# Nanobody variants against a RelE/ParE family toxin

A site that mixes hydrophobic side chains with many arginines and lysines poses a chemical problem: a binder has to cover nonpolar surface while leaving nearby charges paired or exposed to water. The target here, a type II toxin-antitoxin RelE/ParE family toxin from unclassified Candidatus Bathyarchaeota, presents such a site across a strand and neighbouring helices. The binder is a 124-residue nanobody. All structures and outcomes are computed rather than measured, and each change in binding reflects how a structure prediction model rates that variant's interface.

Target sequence: MNRKYRIEFTPRFRRRFKALSRDVQVRILRKVKLLQDDPYLGKPLRGEWRGIYSLRIGNFRVLYQLKDDCVFLLTVAHRKRIYQRQS

Starting nanobody: QVQLVESGGGLVQAGGSLRLSCAASGRTISSYTVGWFRRAPGKEREFVATIGSRGGNTFYTDSVKGRFTISRDHAKNTVSLQMNSLRPEDTAVYYCAASLFSWVFTEEVFFDYWGQGTRVTVSA

In silico complex, binder last:
């Protein structure tokens, strides 16, 4: 029996997500929807990012965290910018 | 996991009003984005209205703006669609749907739970 996770848009994620083109938004949402059934689909991060996962959508990355029955979408960025900052 | 039940459909004269209600079992409906969709005879199901989780954002298809109002009743754990100034083209089966996303959507694919529908007939 598989449980379904809720998907929460954090304020930072919401702000960055709104800045993306509609086409990119739809692609991200379709991939993020898979986390409802498998929240471990993303790659777990290490070190100071421990407890955070990175989900790949083409050239974009979504960082997210799990708590209880919820996936918290923390931020989204193009992969070339993910090492610069997480704001 | 969540069961949705619509009520309030029926037969009404053009210019009249109806209030549809969507009730949830199992979990509080307020934690979901909720939408209303409709299917007219011989047509594809189309988006009507949506309300974000916690009763935030609302959005309506152009043909119902100013006539329909979506709202939450947290005490009754329901979402309602008040339909005023009804027209024959509003005749359809109306479906309530709920999404596990906290974002508002118009696309059916993002709604995870669906009711069985309630029939609305608007006579000329």
């Amino acid at each position: 029996m598989n449980r379904k996770y809720r998907i929460e848009f954090t304020p930072r994620f919401r702000r960055r997500f709104k800045a993306l083109s509609r086409d990119v938004q739809v692609r991200i949402l379709r991939k993020v929807k898979l986390l409802q059934d498998d929240p471990y689909l993303g790659k777990p991060l290490r070190g100071e990012w421990r407890g955070i996962y990175s989900l790949r959508i083409g050239n974009f990355r979504v960082l997210y965290q799990l708590k209880d029955d919820c996936v918290f979408l923390l931020t989204v960025a193009h992969r070339k910018r993910i090492y610069q900052r997480q704001s | 996991q969540v069961q949705l039940v619509e009520s309030g459909g029926g037969l009404v004269q053009a210019g009249g009003s109806l209030r549809l209600s969507c009730a949830a079992s199992g979990r509080t409906i307020s934690s979901y984005t909720v939408g209303w969709f409709r299917r007219a005879p011989g047509k594809e199901r189309e988006f009507v209205a949506t309300i974000g989780s916690r009763g935030g954002n609302t959005f309506y298809t152009d043909s119902v703006k100013g006539r329909f109002t979506i709202s939450r009743d947290h005490a009754k754990n329901t979402v309602s669609l008040q339909m005023n100034s009804l027209r024959p083209e509003d005749t359809a089966v109306y479906y309530c749907a709920a999404s596990l996303f906290s974002w508002v959507f118009t696309e059916e694919v993002f709604f995870d739970y669906w009711g069985q529908g309630t029939r609305v007939t608007v006579s000329a």

Residues are numbered sequentially along each chain, without an antibody numbering scheme. The starting nanobody engages the target mainly through CDR3. Binder L100 and S102 form backbone hydrogen bonds with the target strand at I7, while binder F101, W103, F105 and F110 cover a patch that includes target I7, F9, F17 and L29. Binder E107 and D112 form salt bridges with target R22 and K33, respectively. Every edit is in the binder, and each variant is built from and compared with the working design, the best one so far.

(1) F101I, in CDR3, is predicted to strengthen binding. The phenylalanine lies against target I7, F9, L29, V32 and K33, between strand and helix. The smaller, branched isoleucine keeps I7, F9 and K33, and binder L100 loses its contact with target Q36. Isoleucine may fit this space more comfortably, but the contacts alone do not explain the gain. The edit is carried forward.

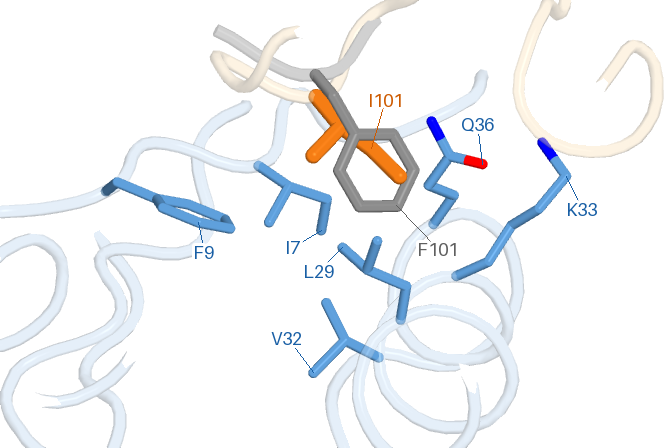
F101I beside target I7, F9, L29, V32 and K33, with the old side chain in gray, the new one in orange and target residues in blue. Each close-up shows one of several predicted models, with close polar atoms joined by dashes; a bond that most other predictions lack is treated as absent in the text.

(2) L100D and W103L, both in CDR3, are together predicted to weaken binding greatly. In the working design, L100 rests against target K4 and R6, and W103 covers target F9, R14 and F17. The variant cannot be placed reliably on the target. Both edits remove nonpolar surface, a plausible cause, but their effects cannot be separated. Neither is kept.

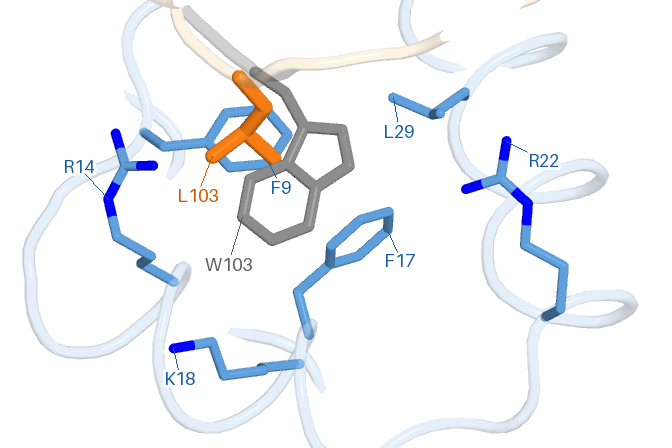
W103L near target F9, R14, F17 and K18, with the variant laid onto the earlier design's pose.

(3) With V109E in CDR3, the modelled interaction gets stronger. Valine only grazes target R30 and K33, whereas the longer glutamate lies along R30 and forms a salt bridge with it. The gain probably comes from giving this helix arginine an oppositely charged partner. E109 joins the working design.

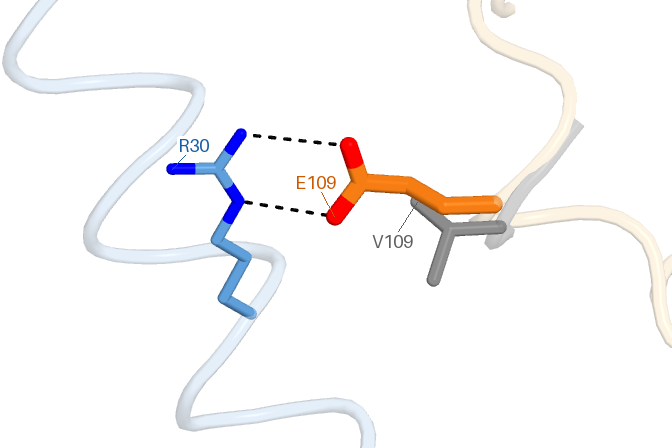
V109E beside target R30.

(4) T106I, in CDR3, is predicted to be tolerated, with essentially no change in binding. Threonine makes marginal contact with target R22, and isoleucine has no consistent partner, so its added nonpolar surface appears to go unused. Elsewhere, binder W103 gains contact with target K18, while binder R54 loses a salt bridge to target E8. The working design retains T106.

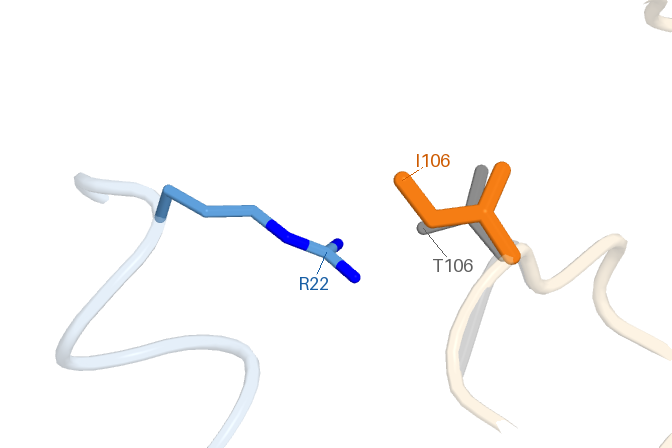
T106I near target R22.

(5) F110Y, in CDR3, is expected to hurt binding severely. The phenylalanine sits against target L29 and R30, and with tyrosine the model finds no dependable arrangement of the complex. The only addition is a hydroxyl, which may be costly to bury or too bulky against this helix, although no reliable structure confirms either explanation. F110 stays.

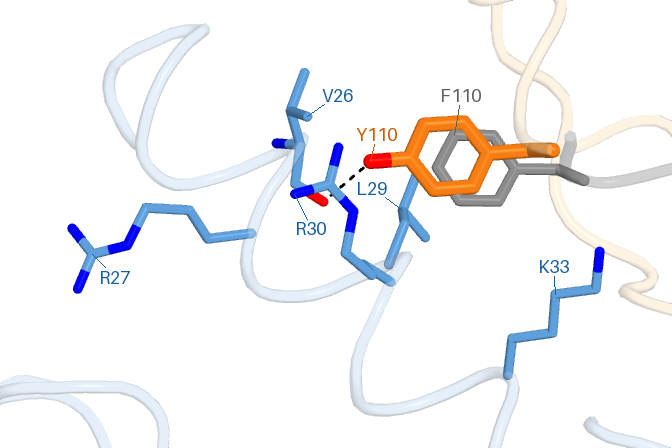
F110Y with target V26, L29, R30 and K33.

(6) The predicted effect of combining F110V and D112F in CDR3 is strongly negative. Valine still touches target L29 but no longer reaches R30. At position 112, a salt bridge to target K33 and a hydrogen bond to target Q36 give way to a ring lying against target I7, L29, V32, K33 and Q36. The binder shifts: its L100 moves from target K4 and R6 toward I7, F9 and R14, and its R54 parts from target E8. The new hydrophobic contacts apparently fail to make up for what is displaced, though neither edit can be blamed alone. Both are dropped.

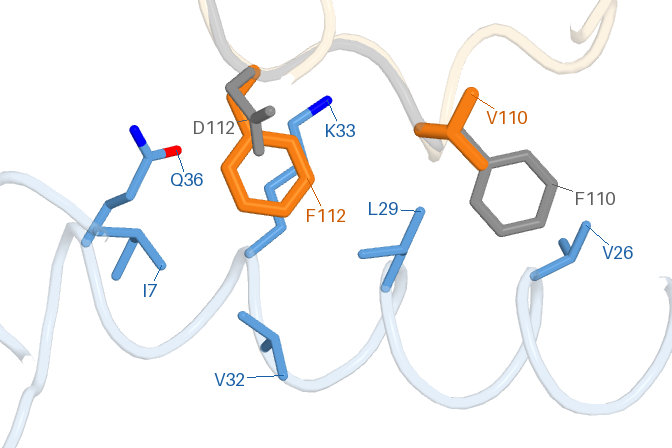
D112F and F110V near target I7, L29, V32, K33 and Q36, with the old binder laid onto the new pose.

(7) F110E is predicted to be highly damaging. A carboxylate replaces the ring that covers target L29 and R30, and the binder's placement becomes uncertain. Although target R30 and K33 offer positive charge nearby, this position seems to need nonpolar packing, unlike the adjacent binder position 109. The working design is unchanged.

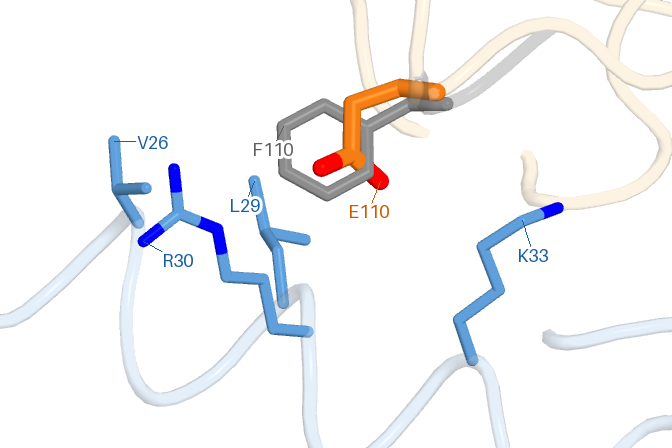
F110E near target V26, L29, R30 and K33, with the variant laid onto the earlier design's pose.

(8) S102N, in CDR3, leaves predicted binding about the same. Like serine, asparagine makes hydrogen bonds involving backbone atoms with target I7, F9 and R14. It gives up serine's additional hydrogen bond to R14, forms one with target E8 and adds packing against F9. Binder R54 loses its salt bridge to E8, and binder I101 loses contact with target K33. These exchanges may roughly cancel, and the variant is not adopted.

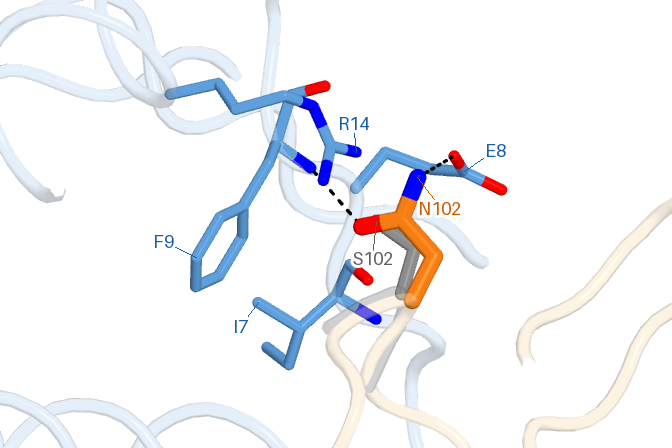
S102N with target I7, E8, F9 and R14.

(9) W103Y, in CDR3, is expected to help binding. Tyrosine covers the same target residues as tryptophan, F9, R14 and F17, while binder I101 loses contact with target K33. A smaller aromatic ring with a polar tip may suit a patch that combines phenylalanines with an arginine, but no new contact accounts for the improvement. Y103 is carried forward.

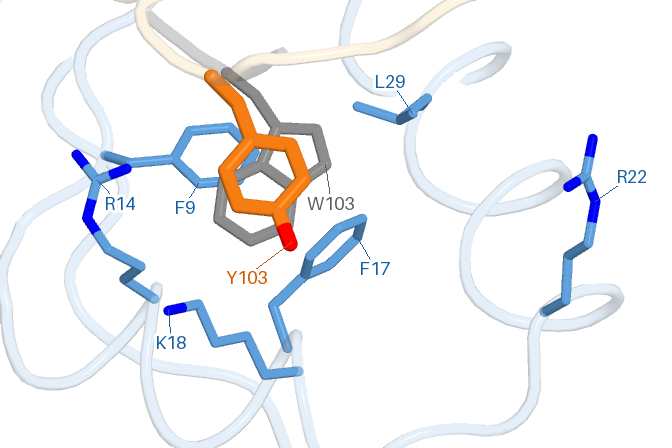
W103Y with target F9, R14, F17 and K18.

(10) When R54H in CDR2 is combined with F110Y, the modelled interaction gets much weaker. The arginine's salt bridge with target E8 dwindles to a glancing contact from histidine, which is shorter and mostly uncharged. Tyrosine at 110 keeps target L29 but touches K33 in place of R30. F110Y alone is strongly unfavorable in variant 5 and may explain much of this loss, leaving the cost of R54H unknown. Neither edit is retained.

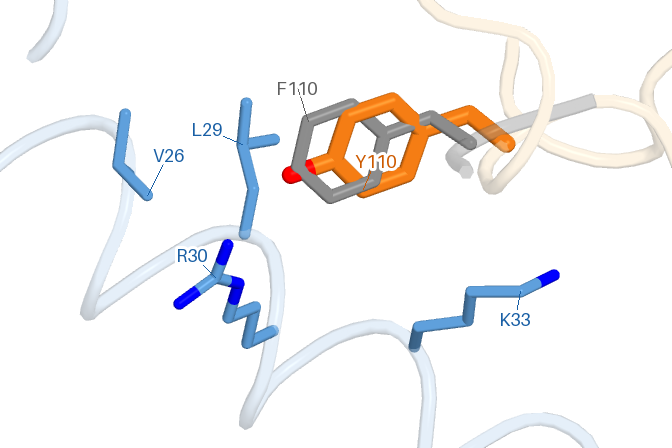
F110Y beside target V26, L29, R30 and K33.

(11) For R27Y, in CDR1, the predicted effect is neutral. Although binder R27 lies near target R6 and D69 in the starting model, neither arginine nor tyrosine holds a persistent target contact in this comparison. The position appears peripheral, and the working design keeps its arginine.

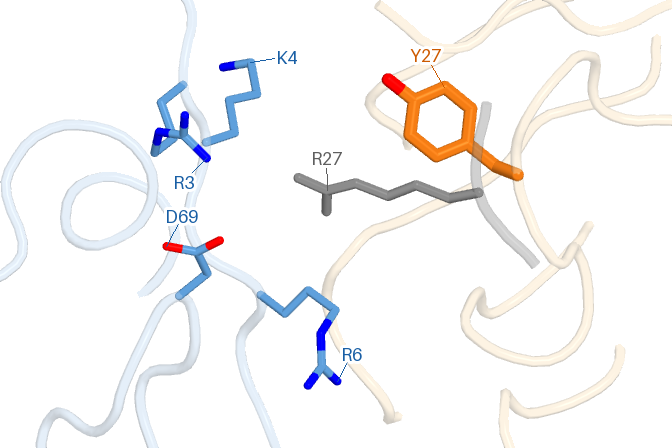
R27Y with target R3, K4, R6 and D69.

(12) L100I is predicted to weaken binding sharply. Leucine lies against target K4, R6 and Q36. Isoleucine preserves Q36 and the backbone hydrogen bond to target I7 but loses K4 and R6. Binder S102 also loses its backbone hydrogen bond to target R14, although binder I101 regains target K33. Moving the branch point next to the backbone probably spoils the fit along the strand, even at equal size. L100 is retained.

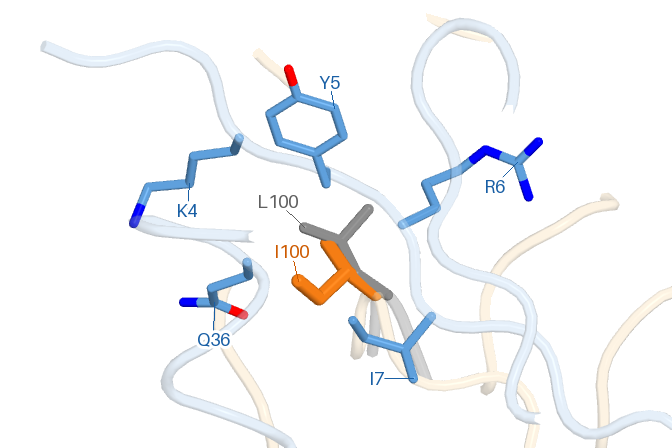
L100I with target K4, R6, I7 and Q36.

(13) L100K is expected to hurt binding, though less than L100I. Lysine maintains contact with target R6 and the backbone bond to target I7 but loses target K4 and Q36. The bond from binder S102 to target R14 again disappears. A flexible chain may replace part of leucine's packing, while its positive charge is probably unwelcome among basic neighbours. The edit is discarded.

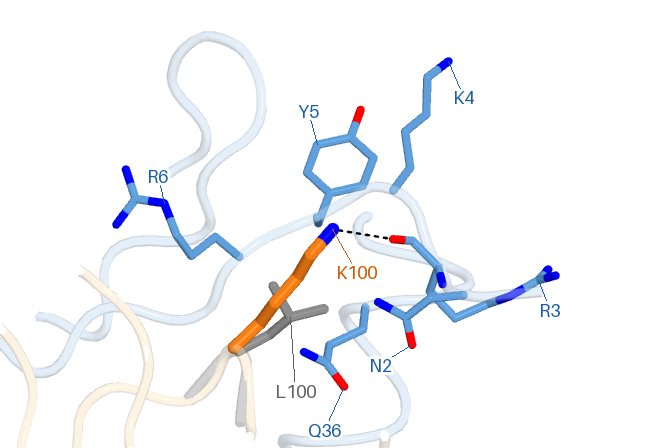
L100K with target K4, Y5, R6 and Q36.

(14) S31T in CDR1 and V104E in CDR3 are jointly predicted to be advantageous. Position 31 has no stable target contact before or after. V104 has none either, but glutamate forms a salt bridge with target R14. Binder I101 also picks up target K33, and binder F110 reaches target V26. The new charge pair is a plausible contributor, although no variant isolates it. Both edits enter the working design.

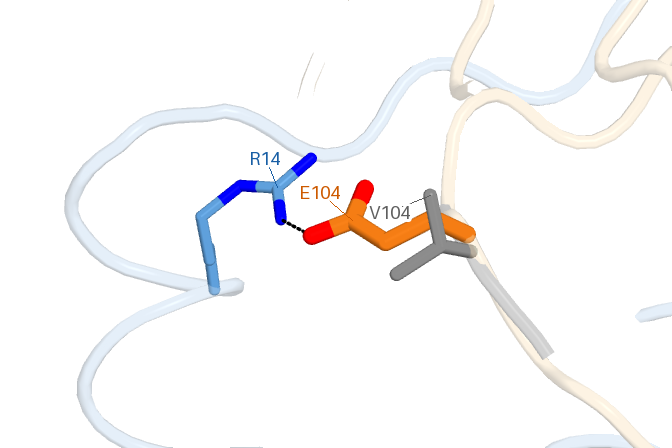
V104E beside target R14.

(15) S53A in CDR2, together with S102N, has a positive predicted effect. Neither residue at 53 engages the target consistently. N102 keeps the backbone pairing with target I7 and the packing against target E8, and adds a hydrogen bond to E8, while serine's bonds to target F9 and R14 are lost. Binder T106 gains a hydrogen bond to target R22, and binder E109 gains packing against target R30, but binder I101 and Y103 lose target F9 and K18, respectively. Since S102N alone is neutral in variant 8, the benefit could arise from S53A, the combination or the intervening edits. Both are carried forward.

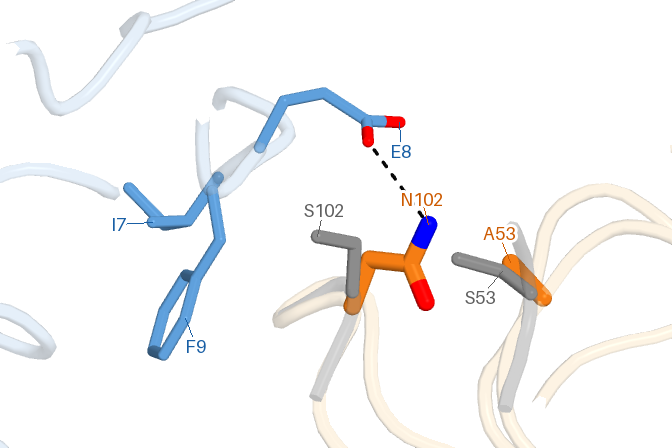
S102N and S53A with target I7, E8 and F9.

(16) F105L, in CDR3, is predicted to strengthen binding. Both side chains rest on target L29, so this contact does not require an aromatic ring. Binder R27 loses both a potentially repulsive approach to target R6 and a salt bridge with target D69, and binder T106 loses its hydrogen bond to target R22. These mixed changes offer no clear reason for the gain. L105 is kept.

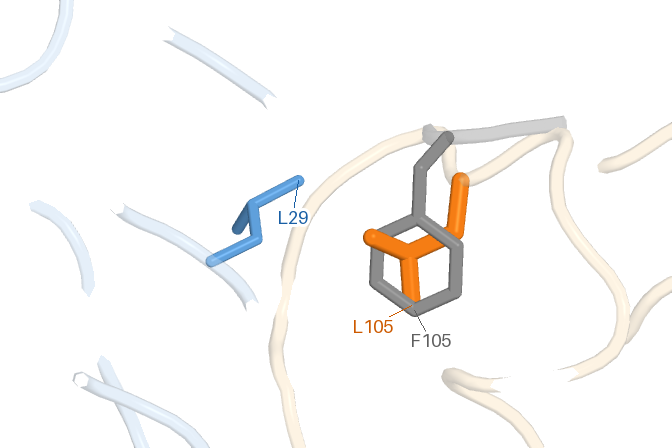
F105L beside target L29.

The best design overall is variant 16, which carries S31T, S53A, F101I, S102N, W103Y, V104E, F105L and V109E. Its interface is modelled with confidence, and its predicted binding is much stronger than that of the starting nanobody.

Final nanobody: QVQLVESGGGLVQAGGSLRLSCAASGRTISTYTVGWFRRAPGKEREFVATIGARGGNTFYTDSVKGRFTISRDHAKNTVSLQMNSLRPEDTAVYYCAASLINYELTEEEFFDYWGQGTRVTVSA

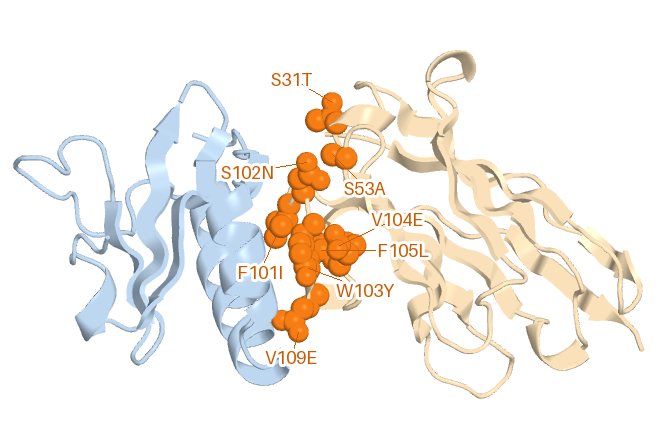
The whole final complex, with the target in pale blue, the binder in pale orange and side chains that differ from the start as orange spheres.

For this target, the predictions favor a CDR3 that pairs with the strand, covers the hydrophobic patch and places acids beside the surrounding basic residues. Binder positions 100 and 102 supply the backbone hydrogen bonds to target I7. Leucine is preferred at 100, where it lies against target K4 and R6, while 102 accepts serine or asparagine. Phenylalanine is preferred at binder position 110, against target V26, L29 and R30. Elsewhere on the patch, somewhat smaller side chains are favored over the starting aromatics: isoleucine at 101, tyrosine at 103 and leucine at 105. Around this core, binder E104, E107, E109 and D112 pair with target R14, R22, R30 and K33, respectively, and binder R54 pairs with target E8. Of these charged residues, only E109 has its benefit isolated by a single edit.

The predictions disfavor isoleucine or lysine at binder position 100, tyrosine or glutamate at 110, and the combinations of L100D with W103L and F110V with D112F. Added negative charge is favored where a loosely engaged position can reach a target arginine, and is best avoided where it would replace established hydrophobic packing.